# Substitutions in a minibinder designed against an antibiotic biosynthesis monooxygenase

The target was an antibiotic biosynthesis monooxygenase from an unclassified Amycolatopsis.

Target sequence: MSDTDVAEGPLPVGIATSTGPVALVGQARILPGKEAEFERLVRSILPKIRQEDGNVHYTVNRSHEDASTYLIYEEWENGASVVKHVQQPFMAEYFGQVPGLVAPGADAPGWSSPL

Starting binder sequence: SLFAYFESDDDDVIVFKIKAPKNREKILSIALEILKELPKNGKAKSVKVIIEDDDDEYELYVPNFNQ

Computed backbone of the complex, before any changes:
């Protein structure tokens, strides 16, 4: 299997064509000292995400064993809903800001990164 | 564990299939195991878990953020 499915953008390979319920789990490692800024950014978009057609659940959790690490858990009705989600204008703004908050060399917000 | 084996560098996605109830806590537990098993020194591919629940299947995606 080659990397050809990466051409679907920042989403996990194959998710865009899934017709049934999908879940995504992501991890973000935030630069020490930037956690409050990241949390403010997340709080600004959560209500908008939860109003999107096809969103079933969306949480960002800090109670990870590493205080600078966050777990993002998402449930969507189908892959098309996820595609629409990452294309929302407010998500583009979020994706533009997150790289300045993420620890170098660890986990750029790849799979949930903006287009 | 689900992650004893990773595919070669040419593979993009590691796929597992399991039977589990459609349950948010269970799905999250599976995802946390996946995240713990990803190797630090090699770039692990994304993981897709096909979860069979009753008469349906649904998919859990765990992207690899170590790229």
């Amino acid at each position: 299997m080659s990397d050809t499915d990466v051409a679907e953008g920042p989403l996990p390979v194959g998710i865009a064509t899934s017709t049934g319920p999908v879940a995504l789990v992501g991890q973000a490692r935030i630069l020490p000292g930037k956690e409050a800024e990241f949390e403010r950014l997340v709080r600004s978009i959560l209500p908008k995400i939860r109003q999107e057609d096809g969103n079933v659940h969306y949480t960002v959790n800090r109670s990870h064993e590493d205080a600078s690490t966050y777990l993002i858990y998402e449930e969507w009705e189908n892959g098309a809903s996820v595609v629409k989600h990452v294309q929302q204008p407010f998500m583009a703004e979020y994706f533009g800001q997150v790289p300045g908050l993420v620890a170098p060399g660890a986990d750029a917000p790849g799979w949930s990164s903006p287009l | 564990s689900l992650f004893a084996y990773f595919e070669s560098d040419d593979d993009d996605v590691i796929v597992f299939k399991i039977k589990a109830p459609k349950n948010r806590e269970k799905i999250l537990s599976i995802a946390l195991e996946i995240l713990k098993e990803l190797p630090k020194n090699g770039k692990a591919k994304s993981v897709k878990v096909i979860i069979e629940d009753d008469d349906d299947e649904y998919e859990l995606y765990v992207p690899n953020f170590n790229q």

Every structure and binding outcome described here was predicted by computation rather than measured.

1. Tyr61Glu altered the binder's third strand, where the tyrosine lay against the target's Pro12, Gly14, Ile15 and Val22 and hydrogen-bonded to the backbones of Gly14, Ala23 and Val25. The mutant showed a predicted loss in affinity. It could not be placed reliably, probably because a charged carboxylate suits this nonpolar patch poorly.

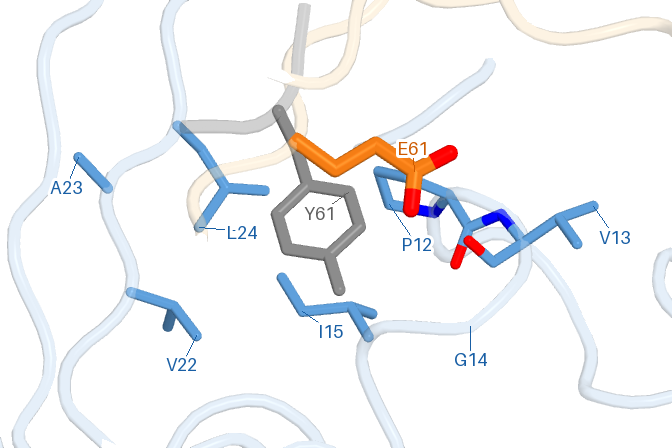
Tyr61Glu on the earlier pose near Pro12, Ile15 and Val22, with the old side chain gray, the new one orange and target residues blue. Throughout, dashed lines are the polar contacts of just the one model drawn; the discussion ignores those that don't recur across predictions.

2. Ile27Tyr/Glu59Tyr replaced a first-helix residue touching the target's Tyr73 and a third-strand residue hydrogen-bonded to its Ser18 and to the backbone of Pro21 and Ala23. The pair lowered predicted affinity. No dependable pose emerged, and either crowding in the helix or loss of the serine bond could have been responsible.

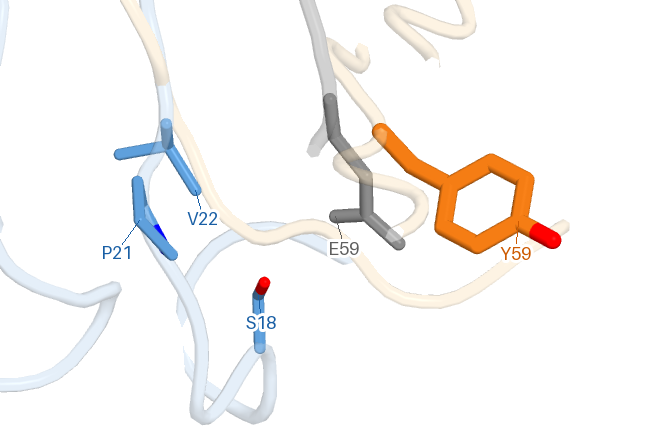
Glu59Tyr on the earlier pose, beside the target's Ser18, Pro21 and Val22.

3. Asp12Asn/Leu60Asn changed a loop residue without steady contacts and a third-strand leucine resting on the target's Ala23. Its computed effect was to reduce binding, and the pose became uncertain. Losing the nonpolar leucine seemed the likelier cause, although it was not isolated.

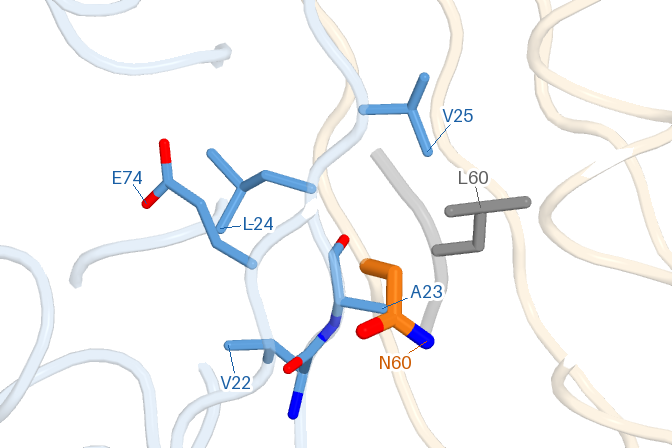
Leu60Asn on the earlier pose, near the target's Ala23, Leu24 and Val25.

4. Arg24Asn replaced a first-helix arginine that lay against the target's His57 and Tyr73 and formed a salt bridge with Glu75. The mutant was predicted to fall behind the running best. Its placement was unresolved, presumably because asparagine has neither the reach nor the charge for that bridge.

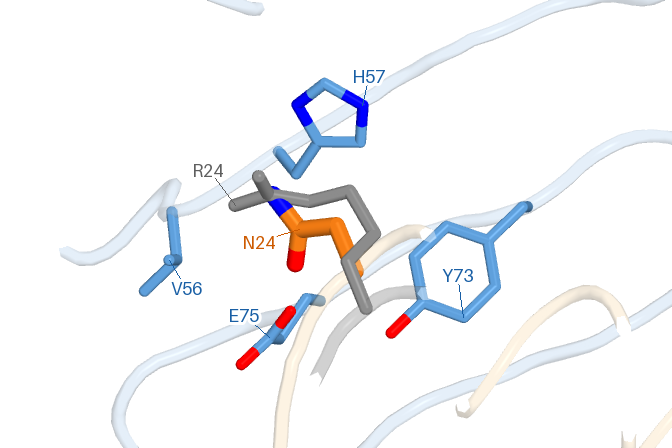
Arg24Asn with the target's His57, Tyr73 and Glu75.

5. Leu60Asn/Phe65Tyr involved the leucine on the target's Ala23 and a loop phenylalanine touching its Pro109, Gly110 and Trp111. Modelling indicated a loss in affinity, with no trustworthy pose. Leu60Asn was shared with mutant 3, which cast suspicion on it without clearing the added hydroxyl at position 65.

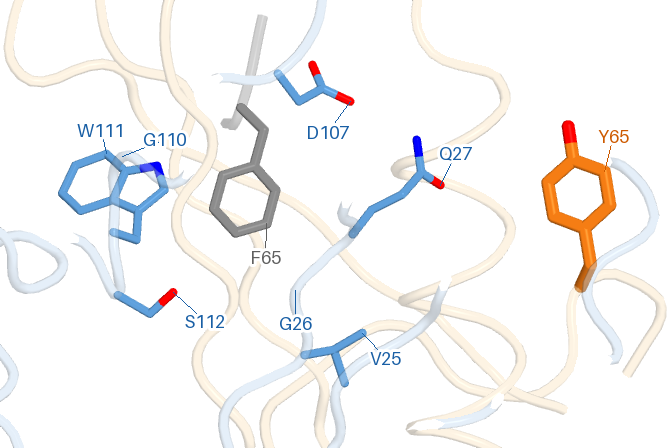
Phe65Tyr on the earlier pose, near the target's Gln27, Gly110 and Trp111.

6. Leu60Pro changed only the leucine over the target's Ala23. It lowered predicted affinity and left the binding mode undefined. Proline lacks an amide hydrogen and restricts the backbone, so it may have distorted the strand between binder residues 59 and 61, both paired with the target.

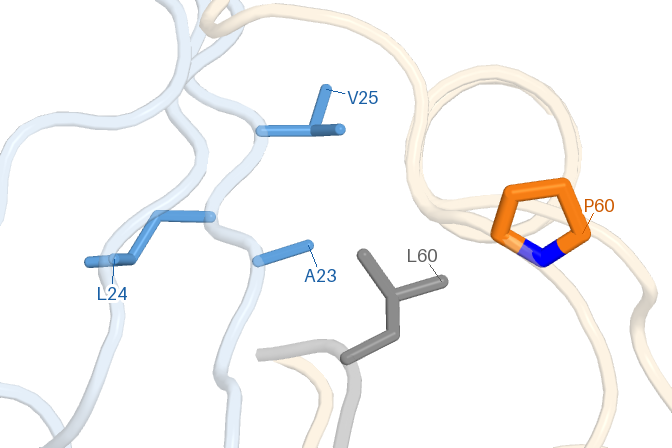
Leu60Pro on the earlier pose, beside the target's Ala23, Leu24 and Val25.

7. Tyr58His/Val62Gln altered two third-strand residues, one resting on the target's Pro21 and the other grazing Val25. Relative to the running best, still the starting design, predicted binding was reduced. No reliable complex was obtained; the greater polarity of either residue may have been unfavorable.

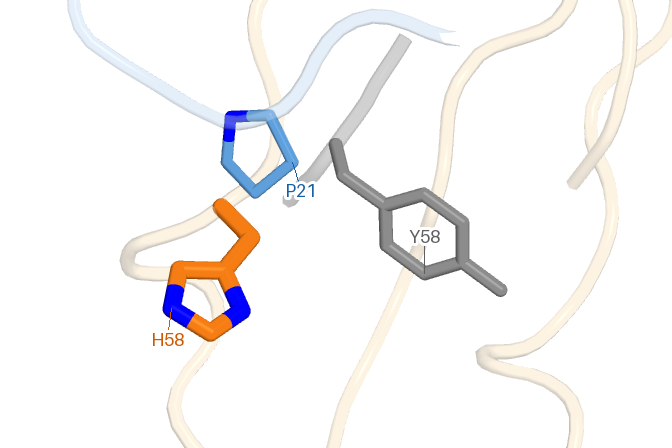
Tyr58His beside the target's Pro21.

8. Ala4Leu changed a loop residue with no steady target contact. The mutant came out ahead in predicted binding and became the running best. The leucine made no lasting contact either, and the binder's Leu28 and Leu32 left the target's Leu71, so the contacts did not explain the gain.

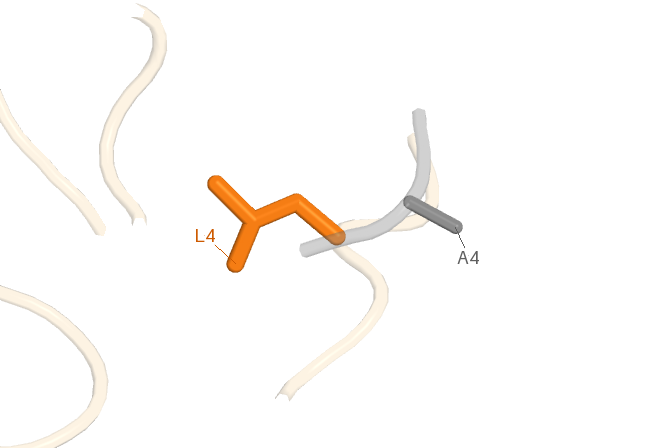
Ala4Leu, with the old binder laid onto the new pose and no target residue close enough to draw.

9. Ala31Glu/Glu59Asp replaced a first-helix alanine grazing the target's Val25 and the glutamate bonded to its Ser18 and paired with Pro21 and Ala23. The prediction was a large loss in affinity, without a credible pose. A charge beside the valine could have been costly, as could an acid too short to reach the serine.

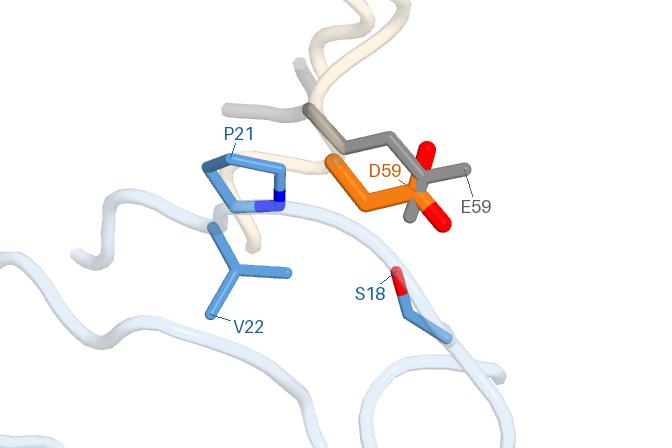
Glu59Asp on the earlier pose, near the target's Ser18, Pro21 and Val22.

10. Arg24Leu/Pro63Ile removed the arginine that touched the target's His57 and Tyr73 and bridged to Glu75, along with a third-strand proline on Val25. Predicted affinity fell sharply, and the binder could not be positioned with confidence. Losing the salt bridge would fit mutant 4, although the isoleucine may have contributed.

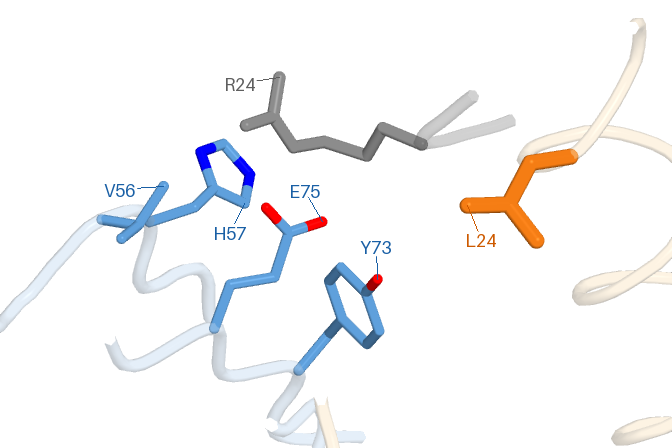
Arg24Leu on the earlier pose, with the target's His57, Tyr73 and Glu75.

11. Pro63Tyr changed only the proline on the target's Val25. It improved predicted binding and was carried forward. In a shifted pose, the tyrosine lay against the target's Pro12, Leu24, Val25 and Gly26 and formed backbone hydrogen bonds with Val25 and Gln27. The binder's Leu32 moved from the target's Trp111 back to Leu71, while its Leu35 and Leu38 reached Gln27 and Trp111, respectively. Restoring an amide hydrogen probably extended the strand pairing, with the ring adding buried surface.

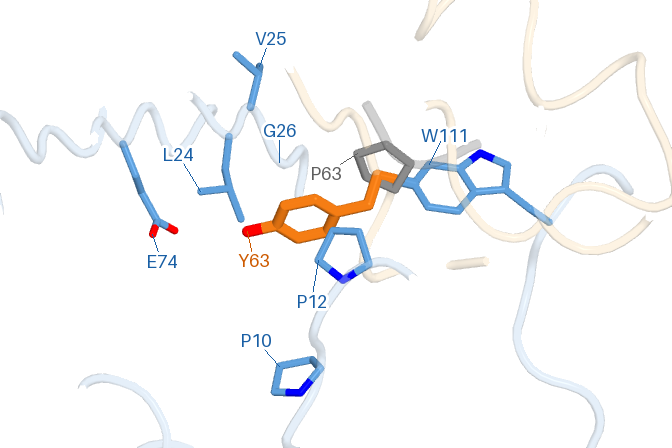
Pro63Tyr among the target's Pro12, Leu24, Val25 and Gly26.

12. Tyr58Phe removed the hydroxyl from the ring on the target's Pro21. The mutant was computed to be about level with the running best and was not retained. Phenylalanine kept the contact, suggesting that the hydroxyl mattered little, although the binder's Tyr63 lost touch with the target's Pro12.

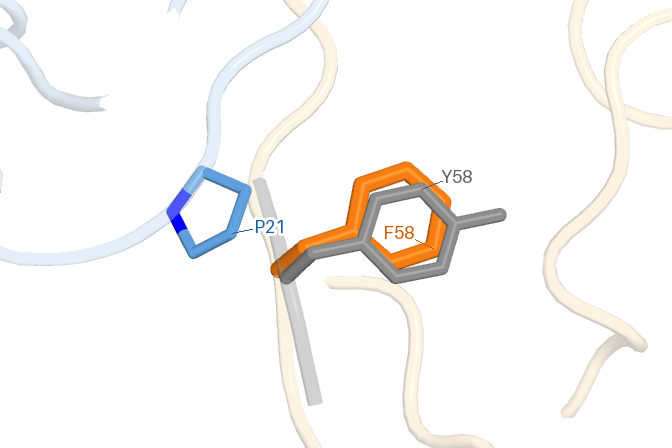
Tyr58Phe beside the target's Pro21.

13. Leu32Gln/Gly42Ala altered a first-helix leucine on the target's Leu71 and a loop glycine grazing Pro109. Predicted affinity was essentially unchanged, and the running best stood. Glutamine only brushed Leu71, alanine made no steady contact, and the binder's Asn66 reached the target's Val102. The lost contacts were apparently minor or compensated.

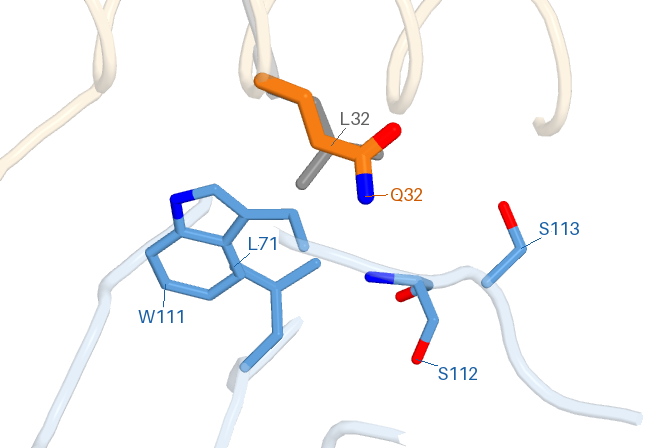
Leu32Gln near the target's Leu71 and Trp111.

14. Tyr63Lys/Asn64Gln replaced the tyrosine that covered the target's Pro12 and Leu24 to Gly26, and its strand neighbor on Trp111. The pair lowered predicted affinity. In a shifted pose, lysine kept the backbone pairing with the target's Val25 and Gln27, touched Pro12 and bonded to the Pro10 backbone, while glutamine merely grazed Gln27 and Ala106. Pairing alone thus seemed insufficient, with either the lost ring or the rearranged contacts around Trp111 a possible cause.

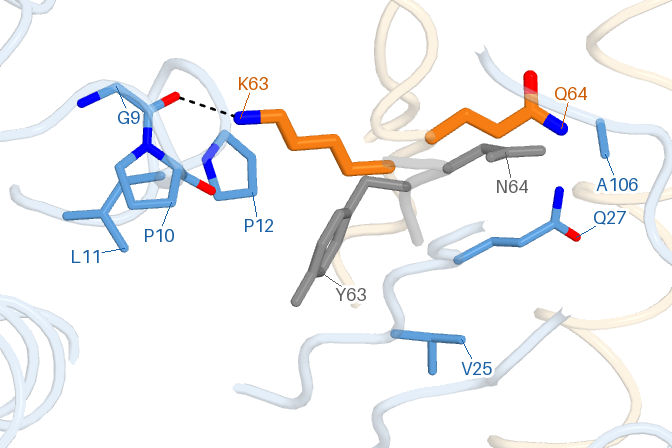
Tyr63Lys/Asn64Gln near the target's Pro10, Pro12, Val25, Gln27 and Ala106.

15. Tyr58Ile/Phe65Met exchanged the ring on the target's Pro21 and the loop phenylalanine, which by then touched Pro10, Gln27, Ala28 and Ile72. Predicted binding improved, making this the running best. Isoleucine contacted both Pro21 and Val22, while methionine kept Ala28 and the backbone bond to Gln27. The binder's Leu28 moved from the target's Tyr73 to Leu71, and its Tyr61 and Tyr63 lost their Gly14 bond and Pro12 contact, respectively. Isoleucine's preference for strands may have helped, but neither substitution was tested alone.

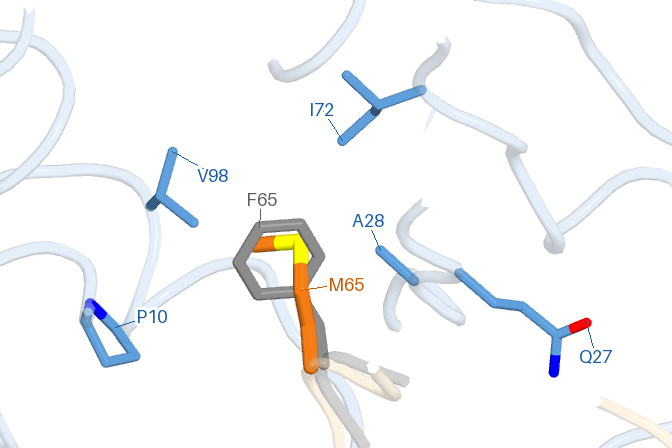
Phe65Met near the target's Pro10, Gln27, Ala28 and Ile72.

16. Lys22Ile/Ser46Val changed a loop lysine without steady contacts and a second-strand serine that just reached the target's Pro12. The mutant moved ahead in predicted binding, and both substitutions were kept. Isoleucine made no steady contact, whereas valine settled against Pro12; the binder's Tyr61 left the target's Gly14, touched Leu24 and hydrogen-bonded to Ser18. Nonpolar contact with the proline was a plausible, though not isolated, source of the gain.

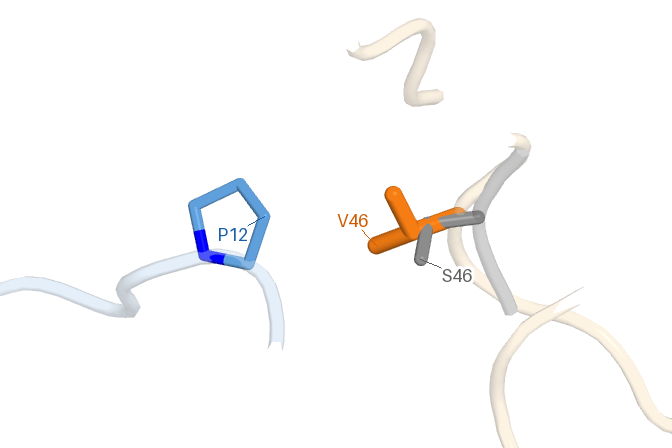
Ser46Val beside the target's Pro12.

17. Gly42Pro altered a loop glycine that no longer had a steady target contact. Modelling showed no appreciable change in affinity, and the substitution was not adopted. Proline also stayed clear of the target, and the loop apparently tolerated its rigidity.

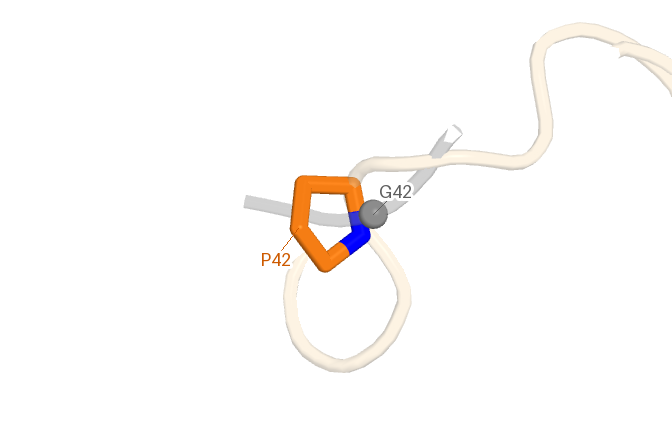
Gly42Pro, with no target residue near enough to draw.

18. Ala31Leu enlarged the first-helix residue resting on the target's Val25. It greatly lowered predicted affinity. Leucine reached the target's Ala23, Val25 and Tyr73, and other contacts formed, but the binder's Leu35, Leu60 and Tyr61 lost their respective interactions with Gln27, Ala23 and Ser18. The extra bulk probably disturbed a close fit, consistent with mutant 9, which also enlarged this position.

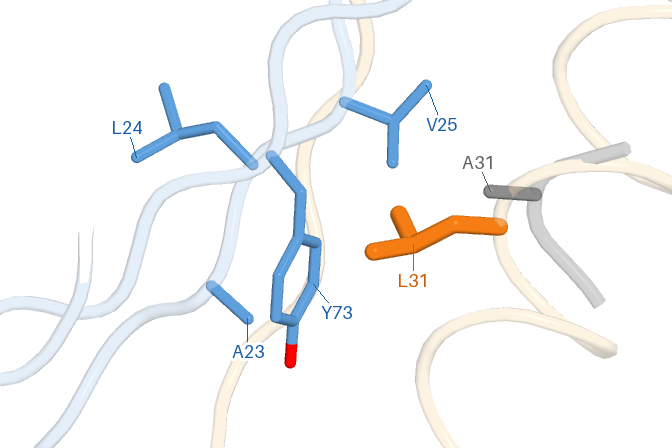
Ala31Leu against the target's Ala23, Val25 and Tyr73.

The best design overall was mutant 16, carrying Ala4Leu/Lys22Ile/Ser46Val/Tyr58Ile/Pro63Tyr/Phe65Met. It was predicted to bind far better than the starting design, with a confidently modelled interface.

Final binder sequence: SLFLYFESDDDDVIVFKIKAPINREKILSIALEILKELPKNGKAKVVKVIIEDDDDEIELYVYNMNQ

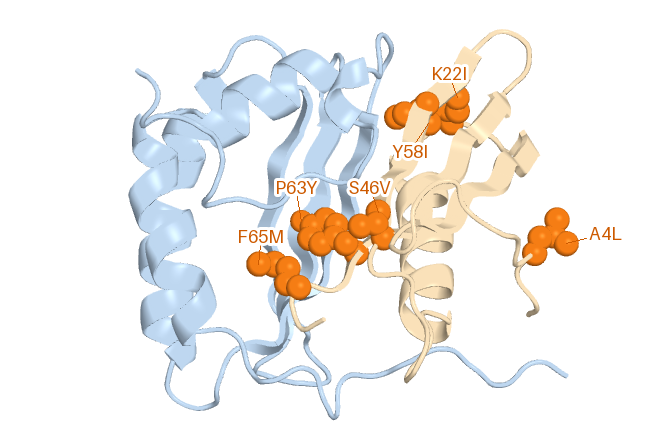
The final complex, with the target pale blue, the binder pale orange and side chains differing from the start shown as orange spheres.

The predictions favored a binder whose third strand and following loop paired with the target's backbone from Pro21 to Gln27, through binder residues 59, 61, 63 and 65. The preferred side chains were Tyr61 over the target's Pro12, Ile15, Val22 and Leu24, Tyr63 over Val25 and Gly26, Leu60 on Ala23 and Val25, and Glu59 bonded to Ser18. Nonpolar Ile58, Met65 and Val46 suited the margins, although the evidence for them and for Glu59 came only from paired substitutions. On the binder's first helix, the models favored a long, positive Arg24 reaching the target's Glu75 and a small Ala31 against Val25, whereas positions 32 and 42 appeared tolerant. They argued against proline at 60 or 63, an acid at 61, an uncharged replacement for Arg24 and added bulk at 31, and, less directly, against a polar residue at 60.